The target is a PhzF family phenazine biosynthesis protein from Bilophila.

Target sequence: MPNCTFHIVDAFTAVPFTGNPCAVVTDADGIEPADMLRIARETNAPETAFVLASDKADVRVRYFMPRGEIPFAGHPTIATGHLLRELGVLKPGTARFEFAIGVLPVDIRPDRVIMTQPPAVTDTCADAGTTAQALGLQASDLREGFPCQLMRGGVSFLMVPVRELAALRRINMDRPALKAVLAPLGVSAAYVFAPEGVEPETDVHARLIDPDNAGEDPFTGSAAGCMASYMHAHGLCSGTRIRLEQGHILDRPGTGELELILASDSGKLDAVRLGGTAVSSASGTLRW

Starting binder sequence: RRYLTKDEIIEILKKVDFDVDDYKKVLYKFENEEGDKIYQLNAYDKKRERTIFIVNDEKDGIFKIFIVTYDKKGNMDYETKELKED

The two are predicted to dock like this:
Amino acid sequence: MPNCTFHIVDAFTAVPFTGNPCAVVTDADGIEPADMLRIARETNAPETAFVLASDKADVRVRYFMPRGEIPFAGHPTIATGHLLRELGVLKPGTARFEFAIGVLPVDIRPDRVIMTQPPAVTDTCADAGTTAQALGLQASDLREGFPCQLMRGGVSFLMVPVRELAALRRINMDRPALKAVLAPLGVSAAYVFAPEGVEPETDVHARLIDPDNAGEDPFTGSAAGCMASYMHAHGLCSGTRIRLEQGHILDRPGTGELELILASDSGKLDAVRLGGTAVSSASGTLRW
Amino acid sequence: RRYLTKDEIIEILKKVDFDVDDYKKVLYKFENEEGDKIYQLNAYDKKRERTIFIVNDEKDGIFKIFIVTYDKKGNMDYETKELKED
């Protein structure tokens, strides 16, 4: 009877049952890809990571959503890096992860894991009044002087800066109206963010508003990268570091840190680093 | 060891019957530790957005291509392709 050890690891948090959960299967050598997909459906986490031995790197990983394999992803790397440090498989320092796309560095720190992603680029703006109304907000809730703007990244999102944290709590989506805003832009969700948070040290608090999703994603790393790129493009950064909160409305508060990597010769945005803590919340054995 | 241009990447995709000419495109370039050049082409229109990874395995003369597509409703599709150079 085959079996494997699995863990539930909550990314972007130090408190169990908050942040963004990921399933991690630690001893996945010998598991067939079809069984990996079945296990990912059984765990029903947003992503399930499978840890494999590597002859080229420190570890090899494969990531599955319930619908299929993906070649590379952010929060499962945060979760996996954290777990493997906790288990003593990885030590602090630059770890070498073998992904489907080859060996890439992952920065394992004593207290967090950091990944690098390409920057997003600015694109079309949406009408501010229409967008505010679709979110159940007043136009005066939006951050004056800054557009509701599509950011094109690995996954693209509409960026909606609001004036204050309280505006995020007032969101009451009109689903048909928000679909009408998003459909011409070719994106599924708006990332709505305020220049403050629950904690005084927070720079930005965000929510992902998706009119086709019954649940709200507790921490959206790809959208955070788009937001960091937006903030750079619009001069909203006081330095190169952004402290982000997301998920509090779901009682899954998460935190992350974004760092802008600027070209030394031009100041052009070359990359966004996304860092997060994680915590293991469950473990067990799967048998099949 | 030079990086391929955006136009060269688009031609590689055409050779595997994946046409992105009518899409907005942003190209990112980086390298894995094996020394393979990796290209991430984000290609999008009003209906879909795609993240395409192209890994140039120069040693074996192969392009490995990974395509993730999201539609307007957030449904995901994943496919892989391979092109061996003659």
């Amino acid at each position: 009877m085959p079996n494997c050890t699995f863990h539930i690891v909550d990314a972007f948090t130090a408190v169990p049952f908050t942040g963004n959960p990921c399933a991690v299967v630690t001893d996945a050598d010998g598991i067939e890809p079809a069984d990996m997909l079945r296990i990912a459906r059984e765990t029903n986490a947003p992503e399930t990571a499978f840890v494999l031995a590597s002859d080229k790197a420190d570890v090899r990983v494969r990531y599955f959503m319930p619908r299929g394999e993906i070649p590379f992803a952010g929060h499962p790397t945060i979760a996996t890096g954290h777990l493997l440090r906790e288990l003593g498989v990885l030590k602090p320092g630059t770890a070498r992860f073998e992904f489907a796309i080859g060996v890439l560095p992952v920065d394992i720190r004593p207290d967090r894991v950091i990944m690098t992603q390409p920057p997003a680029v600015t694109d079309t703006c949406a009408d501010a009044g229409t967008t505010a109304q679709a979110l159940g907000l007043q136009a005066s809730d939006l951050r004056e002087g800054f557009p509701c703007q599509l950011m094109r990244g690995g996954v693209s999102f509409l960026m909606v800066p609001v004036r204050e944290l309280a505006a995020l709590r007032r969101i009451n989506m009109d689903r048909p109206a928000l679909k009408a805003v998003l459909a011409p832009l070719g994106v599924s969700a708006a990332y709505v963010f305020a220049p403050e948070g629950v904690e005084p040290e927070t720079d930005v608090h965000a929510r992902l508003i998706d009119p086709d999703n019954a649940g709200e994603d507790p921490f959206t790393g790809s959208a955070a990268g788009c937001m960091a790129s937006y903030m750079h493009a619009h001069g909203l950064c006081s330095g190169t570091r952004i402290r982000l909160e997301q998920g509090h409305i779901l009682d899954r508060p998460g935190t992350g840190e974004l760092e802008l990597i600027l070209a030394s010769d031009s100041g052009k945005l070359d990359a966004v680093r996304l860092g997060g803590t994680a915590v293991s919340s469950a473990s067990g054995t799967l048998r099949w | 060891r030079r990086y391929l241009t955006k136009d060269e990447i688009i031609e590689i995709l055409k050779k595997v019957d994946f046409d992105v000419d009518d899409y907005k495109k942003v190209l990112y370039k980086f390298e894995n530790e094996e020394g393979d050049k990796i290209y991430q082409l984000n290609a999008y229109d009003k209906k879909r957005e795609r993240t395409i990874f192209i890994v140039n395995d120069e040693k074996d003369g192969i392009f490995k291509i990974f395509i993730v597509t999201y539609d307007k409703k957030g449904n995901m599709d994943y496919e892989t392709k391979e092109l061996k150079e003659d």

However plausible they look, all structures and binding effects described here are computed, not measured.

## Variant 1: Glu49Asp and Phe66Leu

The starting binder is the first reference. Its Glu49, in strand 3, hydrogen-bonds to target Ser156, while Phe66, in strand 4, rests against target Pro71, Ala100 and Ile101. With Glu49Asp and Phe66Leu, the modelled interaction gets much weaker. No reliable pose emerges, and neither substitution can be blamed alone.

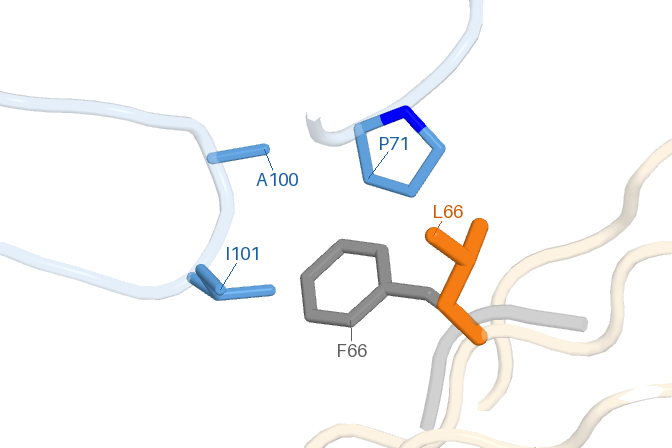
Phe66Leu overlaid on the reference pose, with the old side chain gray, the new one orange, and target Pro71, Ala100 and Ile101 blue. The close-ups each come from a single predicted structure, whose polar contacts are dashed; a bond that most other predictions lack is treated as absent in the text.

## Variant 2: Val55Pro and Tyr78Arg

Val55Pro changes a strand 3 residue touching target Ile101, and Tyr78Arg replaces a strand 5 ring lying against target Glu69 and Pro71. The pair is predicted to destabilize the complex greatly. The binder's placement becomes uncertain. Proline, lacking a backbone NH, may disrupt the sheet, and losing the ring may also matter.

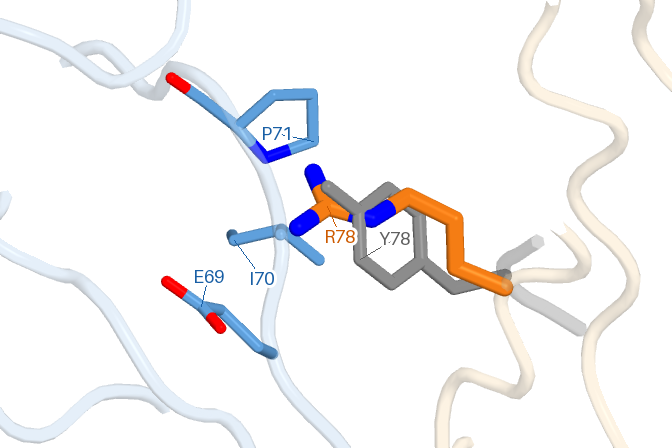
Tyr78Arg overlaid on the reference pose beside target Glu69, Ile70 and Pro71.

## Variant 3: Phe66Met

Phe66Met alone replaces the ring that meets target Pro71, Ala100 and Ile101. The modelled interaction weakens. There is no dependable pose to inspect, but a flexible chain may cover this nonpolar patch less well than a flat ring.

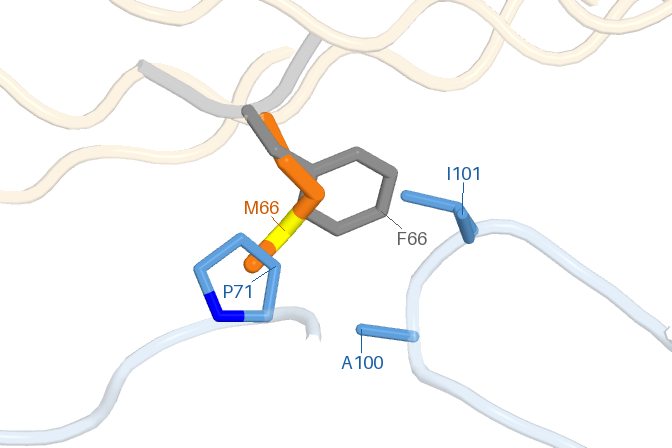
Phe66Met with target Pro71, Ala100 and Ile101.

## Variant 4: Lys72Arg

Lys72Arg alters a binder loop residue that only grazes target Ala183 and Asp212. It is predicted to stabilize the complex, and this variant becomes the reference. Arginine lies against target Ala183 and Gly186, and its backbone hydrogen-bonds to that of target Ser188, although binder Phe30 leaves target Ile101. Since the charge is unchanged, arginine's broader tip may explain the gain.

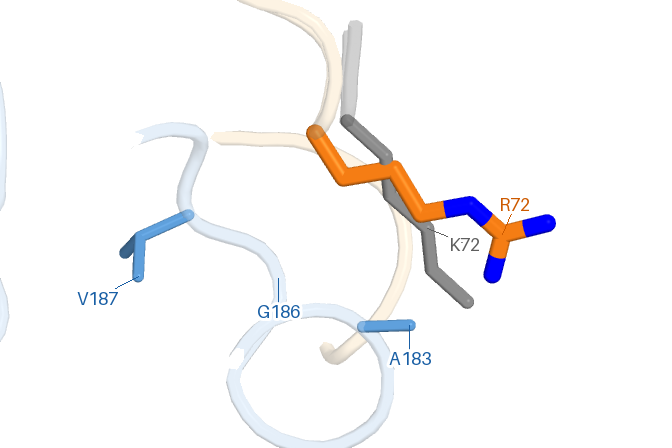
Lys72Arg near target Ala183, Gly186 and Val187.

## Variant 5: Glu49Asp and Thr51Ala

Glu49Asp and Thr51Ala shorten two strand 3 residues. In the current reference, Glu49 forms a salt bridge with target Arg152, touches Val155 and hydrogen-bonds to Ser156, while Thr51 bonds to the backbone of target Gly154. The result is a weaker modelled interaction.

Aspartate keeps the salt bridge and hydrogen bonds, but alanine hardly reaches Gly154, and binder Arg72 loses target Ala183. The missing threonine hydroxyl is one plausible cause, and aspartate's reduced packing is another.

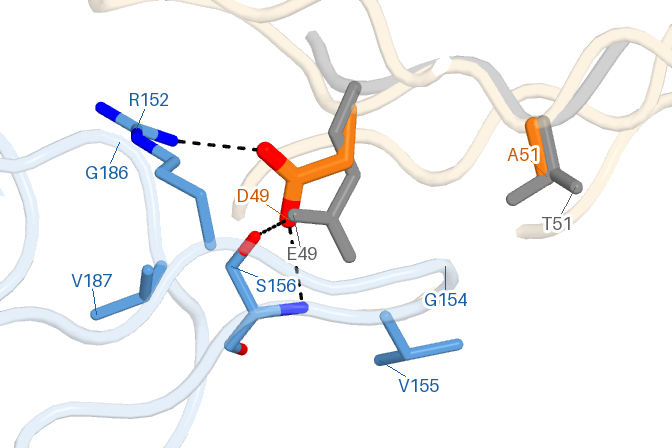
Glu49Asp and Thr51Ala among target Arg152, Gly154, Val155 and Ser156.

## Variant 6: Val26Tyr

Val26Tyr enlarges a binder loop residue that touches target Val121. The modelled interaction gets stronger, so the substitution is carried forward.

Tyrosine spans target Val121 and Arg152, and the pose shifts. Binder Tyr28 gains target Gly153 and Gly154, and binder Phe30 regains Ile101. In exchange, binder Lys24 loses its salt bridge to target Asp123, while binder Tyr44 and Glu49 leave target Arg152 and Val155, respectively. The benefit may come from this resettling as well as from the ring itself.

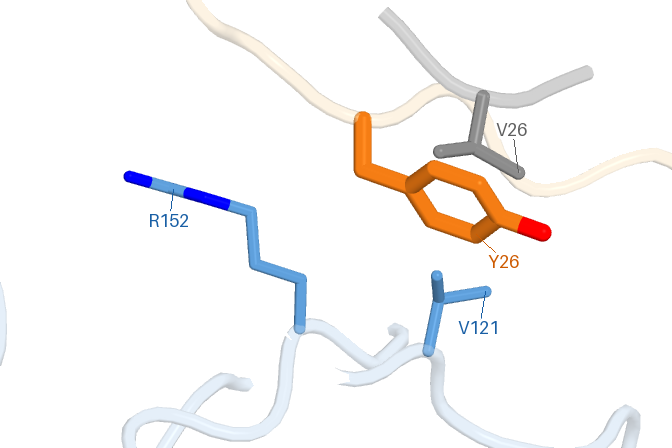
Val26Tyr beside target Val121 and Arg152.

## Variant 7: Glu33Asn

Binder Glu33, in a loop, lies against target Arg96 and Val103, making a salt bridge to the first and a backbone hydrogen bond to the second. Glu33Asn is predicted to destabilize the complex severely. Asparagine retains the Val103 contacts but loses Arg96, and binder Glu34 leaves target Gly102. The likely problem is giving up the charge pair with nothing in return.

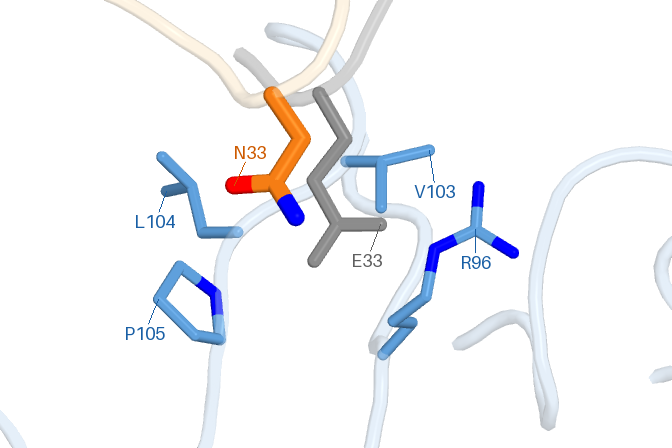
Glu33Asn with target Arg96, Val103, Leu104 and Pro105.

## Variant 8: Val68Ala

Val68Ala trims a strand 4 side chain that sits against target Ile70 and Pro71. The modelled interaction becomes far weaker. Alanine makes no lasting target contact, which suggests that valine's methyl groups are needed to reach this hydrophobic surface.

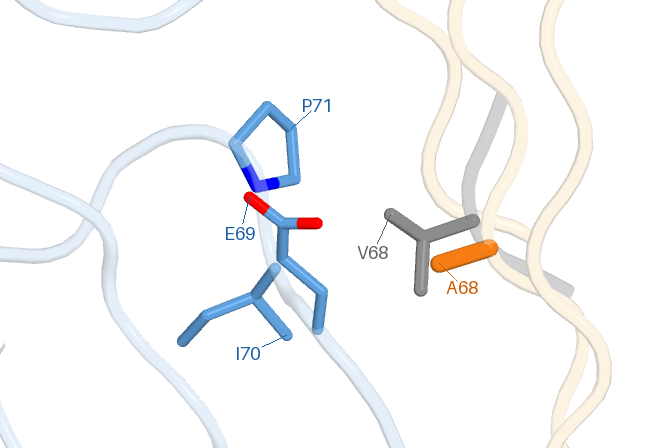
Val68Ala opposite target Glu69, Ile70 and Pro71.

## Variant 9: Phe30Ile and Ile38Val

Binder Phe30, in strand 1, touches target Ile101 and Leu104, and binder Ile38, in strand 2, also meets Ile101. Together, Phe30Ile and Ile38Val bring a large predicted destabilization. Ile30 contacts target Leu104 and Pro118 but not Ile101, which Val38 still reaches. Two smaller side chains probably bury Ile101 less fully, though their effects cannot be separated.

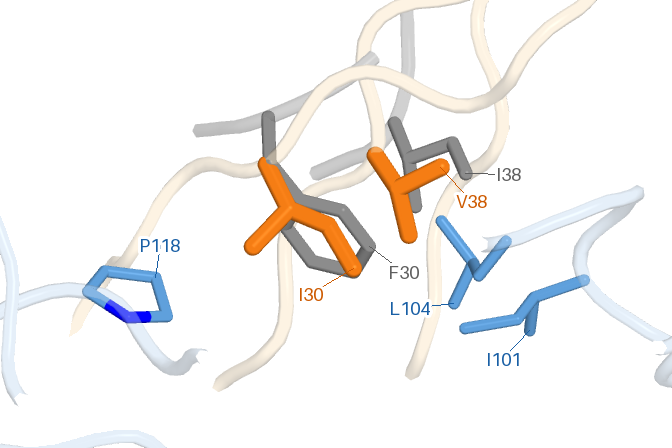
Phe30Ile and Ile38Val with target Ile101, Leu104 and Pro118.

## Variant 10: Glu33Asp

Glu33Asp shortens the loop residue that engages target Arg96 and Val103. The modelled interaction is essentially unchanged, and the reference stays. Aspartate preserves the salt bridge and the Val103 contacts, so charge probably explains its advantage over the similarly sized asparagine. Binder Glu34 again leaves target Gly102, making that loss an unlikely explanation for variant 7.

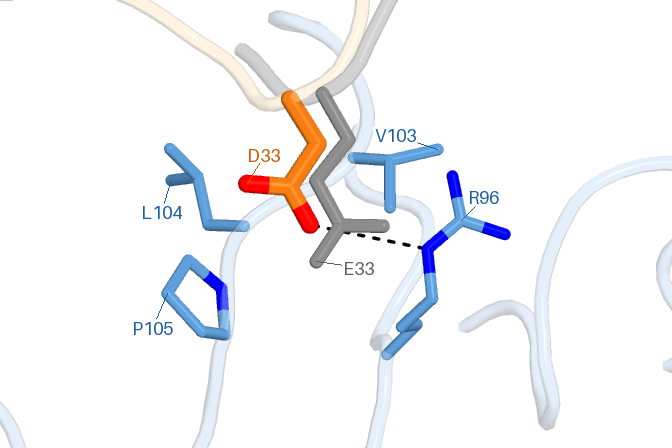
Glu33Asp near target Arg96, Val103, Leu104 and Pro105.

## Variant 11: Glu33Leu and Tyr44Val

Glu33Leu removes the charge paired with target Arg96, while Tyr44Val replaces a strand 2 ring touching target Gly186. The modelled interaction gets much stronger, and both substitutions enter the reference.

Leucine keeps the backbone bond to target Val103 and nestles against Val103, Leu104 and Pro105. Valine meets target Gly186, Val187 and Ser188, and binder Asn42 gains target Val155. Unlike asparagine, leucine may repay the lost salt bridge with nonpolar packing, but either substitution could supply most of the gain.

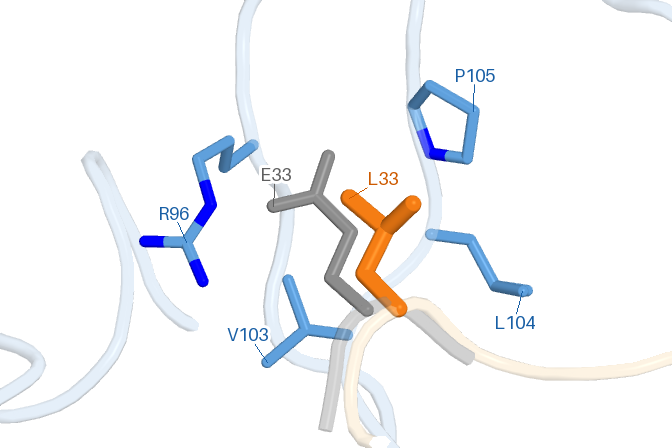
Glu33Leu beside target Arg96, Val103, Leu104 and Pro105.

## Variant 12: Tyr28Gln

Binder Tyr28, in strand 1, covers target Pro118, Gly153 and Gly154 and hydrogen-bonds to the Pro118 backbone. Tyr28Gln is predicted to destabilize the complex. Glutamine still touches Pro118 and bonds to the backbone of target Pro119, but both glycine contacts disappear, and binder Phe30 loses target Leu104. Glycines leave backbone exposed, a surface that a broad ring probably suits better.

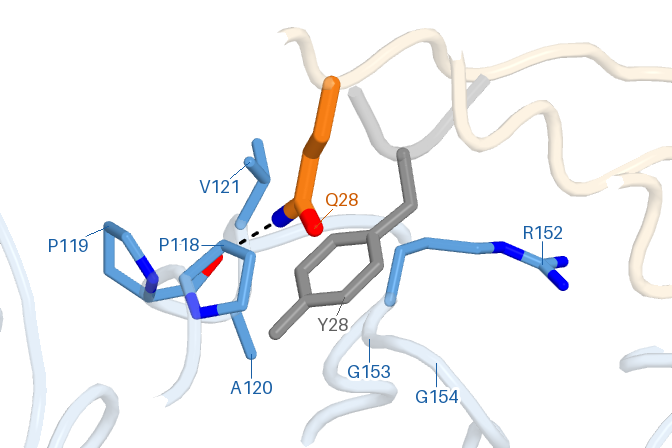
Tyr28Gln among target Pro118, Pro119, Gly153 and Gly154.

## Variant 13: Gln40His

Gln40His changes a strand 2 residue that touches target Gly154 and hydrogen-bonds to its backbone. The modelled interaction gets weaker. Histidine keeps both contacts, and binder Tyr26 even gains target Gly153, so the contacts do not explain this result.

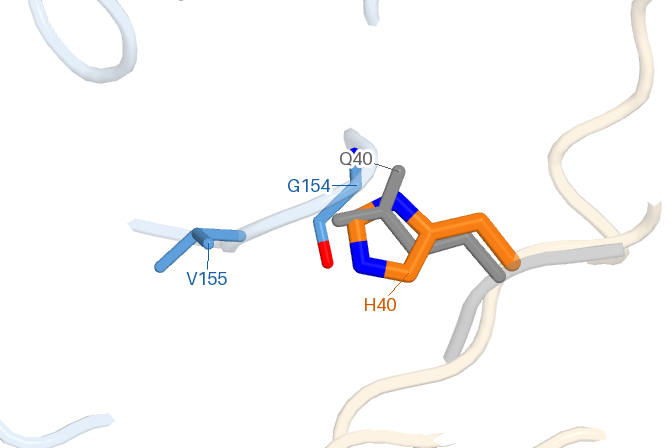
Gln40His beside target Gly154 and Val155.

## Variant 14: Val68Lys

Val68Lys puts a long, charged side chain where valine meets target Ile70 and Pro71. A less stable complex is predicted. Lysine only brushes Ile70, and binder Phe30 loses target Leu104. Taken with alanine, this suggests that the site prefers compact nonpolar bulk, which length alone cannot supply.

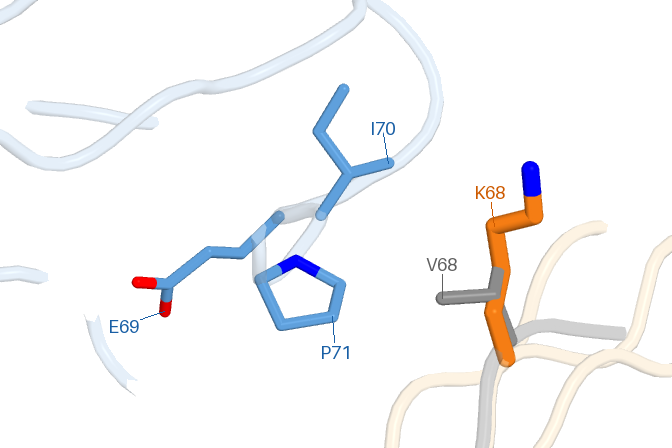
Val68Lys opposite target Glu69, Ile70 and Pro71.

## Variant 15: Asn32His

Binder Asn32, in strand 1, hydrogen-bonds to the backbone of target Ile101 and touches Gly102. With Asn32His, the modelled interaction weakens sharply. Histidine still touches Gly102 but loses the bond. Binder Tyr26 and Leu33 also lose their packing against target Val121 and Val103, respectively, and binder Glu34 loses its salt bridge to target Lys56. The small amide may therefore help seat the wider interface.

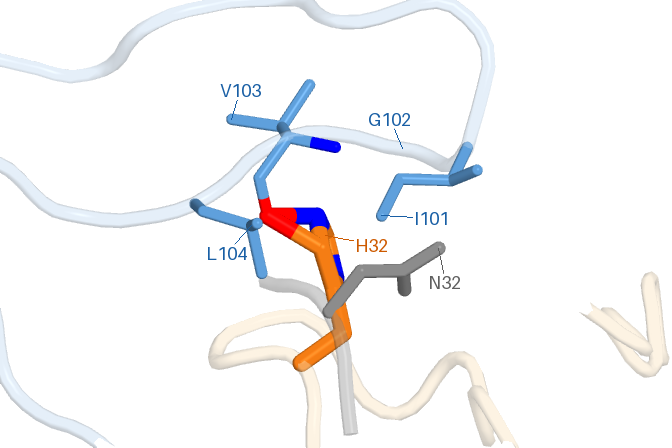
Asn32His along target Ile101, Gly102, Val103 and Leu104.

## Variant 16: Lys25Arg and Arg72Gln

Lys25Arg and Arg72Gln both fall in binder loops. Lys25 scarcely contacts target Arg152, whereas Arg72 now forms a salt bridge with target Asp212. The pair is predicted to destabilize the complex.

Arg25 remains marginal, and Gln72 has no persistent partner. Binder Asn42, Val44 and Glu49 also lose contacts with target Val155, Val187 and Ser188, respectively. The lost salt bridge is the likelier cause, though this variant does not isolate it.

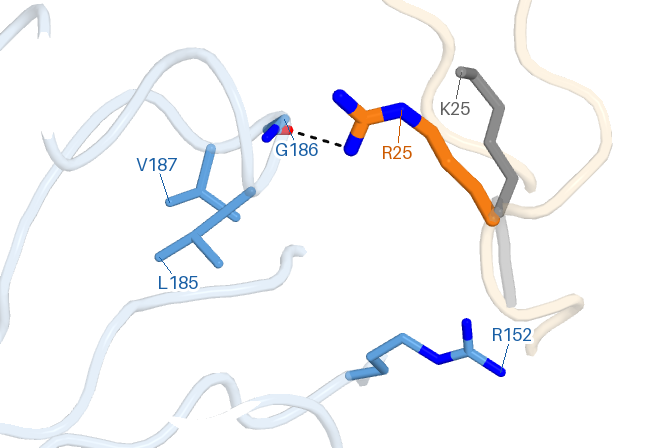
Lys25Arg with target Arg152, Leu185, Gly186 and Val187.

## What this target wants from a binder

The best design overall is variant 11, carrying Val26Tyr, Glu33Leu, Tyr44Val and Lys72Arg. Its interface is confidently predicted, and its modelled interaction is much stronger than the starting binder's.

Final binder sequence: RRYLTKDEIIEILKKVDFDVDDYKKYLYKFENLEGDKIYQLNAVDKKRERTIFIVNDEKDGIFKIFIVTYDRKGNMDYETKELKED

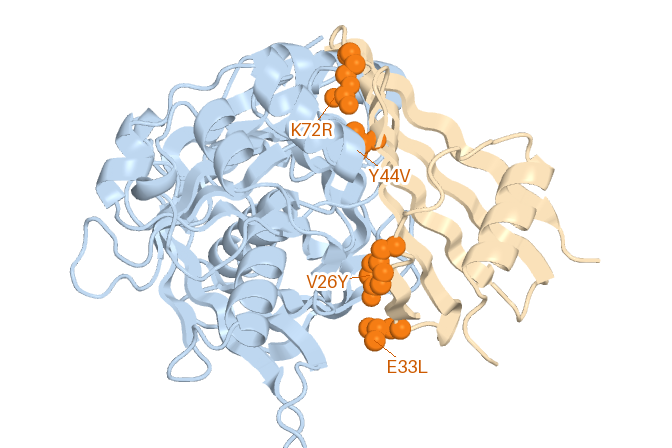
The final complex, with the target pale blue, the binder pale orange and the side chains at the four substituted positions as orange spheres.

The predictions favor a sheet that covers target Pro71, Ile101 and their neighbors with hydrophobic side chains: aromatic rings at binder positions 30, 53 and 66, and branched residues at 38, 55 and 68. Single substitutions support this most directly at 66 and 68. Tyrosines at binder positions 26 and 28 suit the surface around target Pro118, Val121 and Arg152 to Gly154.

Around this core, the predictions favor asparagine at binder position 32 and glutamine at 40, both bonding to target backbone, and arginine at 72, near target Asp212. Leucine at 33 and valine at 44 are favored as a pair.

On the binder, the predictions argue against shrinking or charging the hydrophobic core, trading the rings at 28 or 66 for flexible chains, placing histidine at 32 or 40, and removing the charge at 33 without adding packing in its place.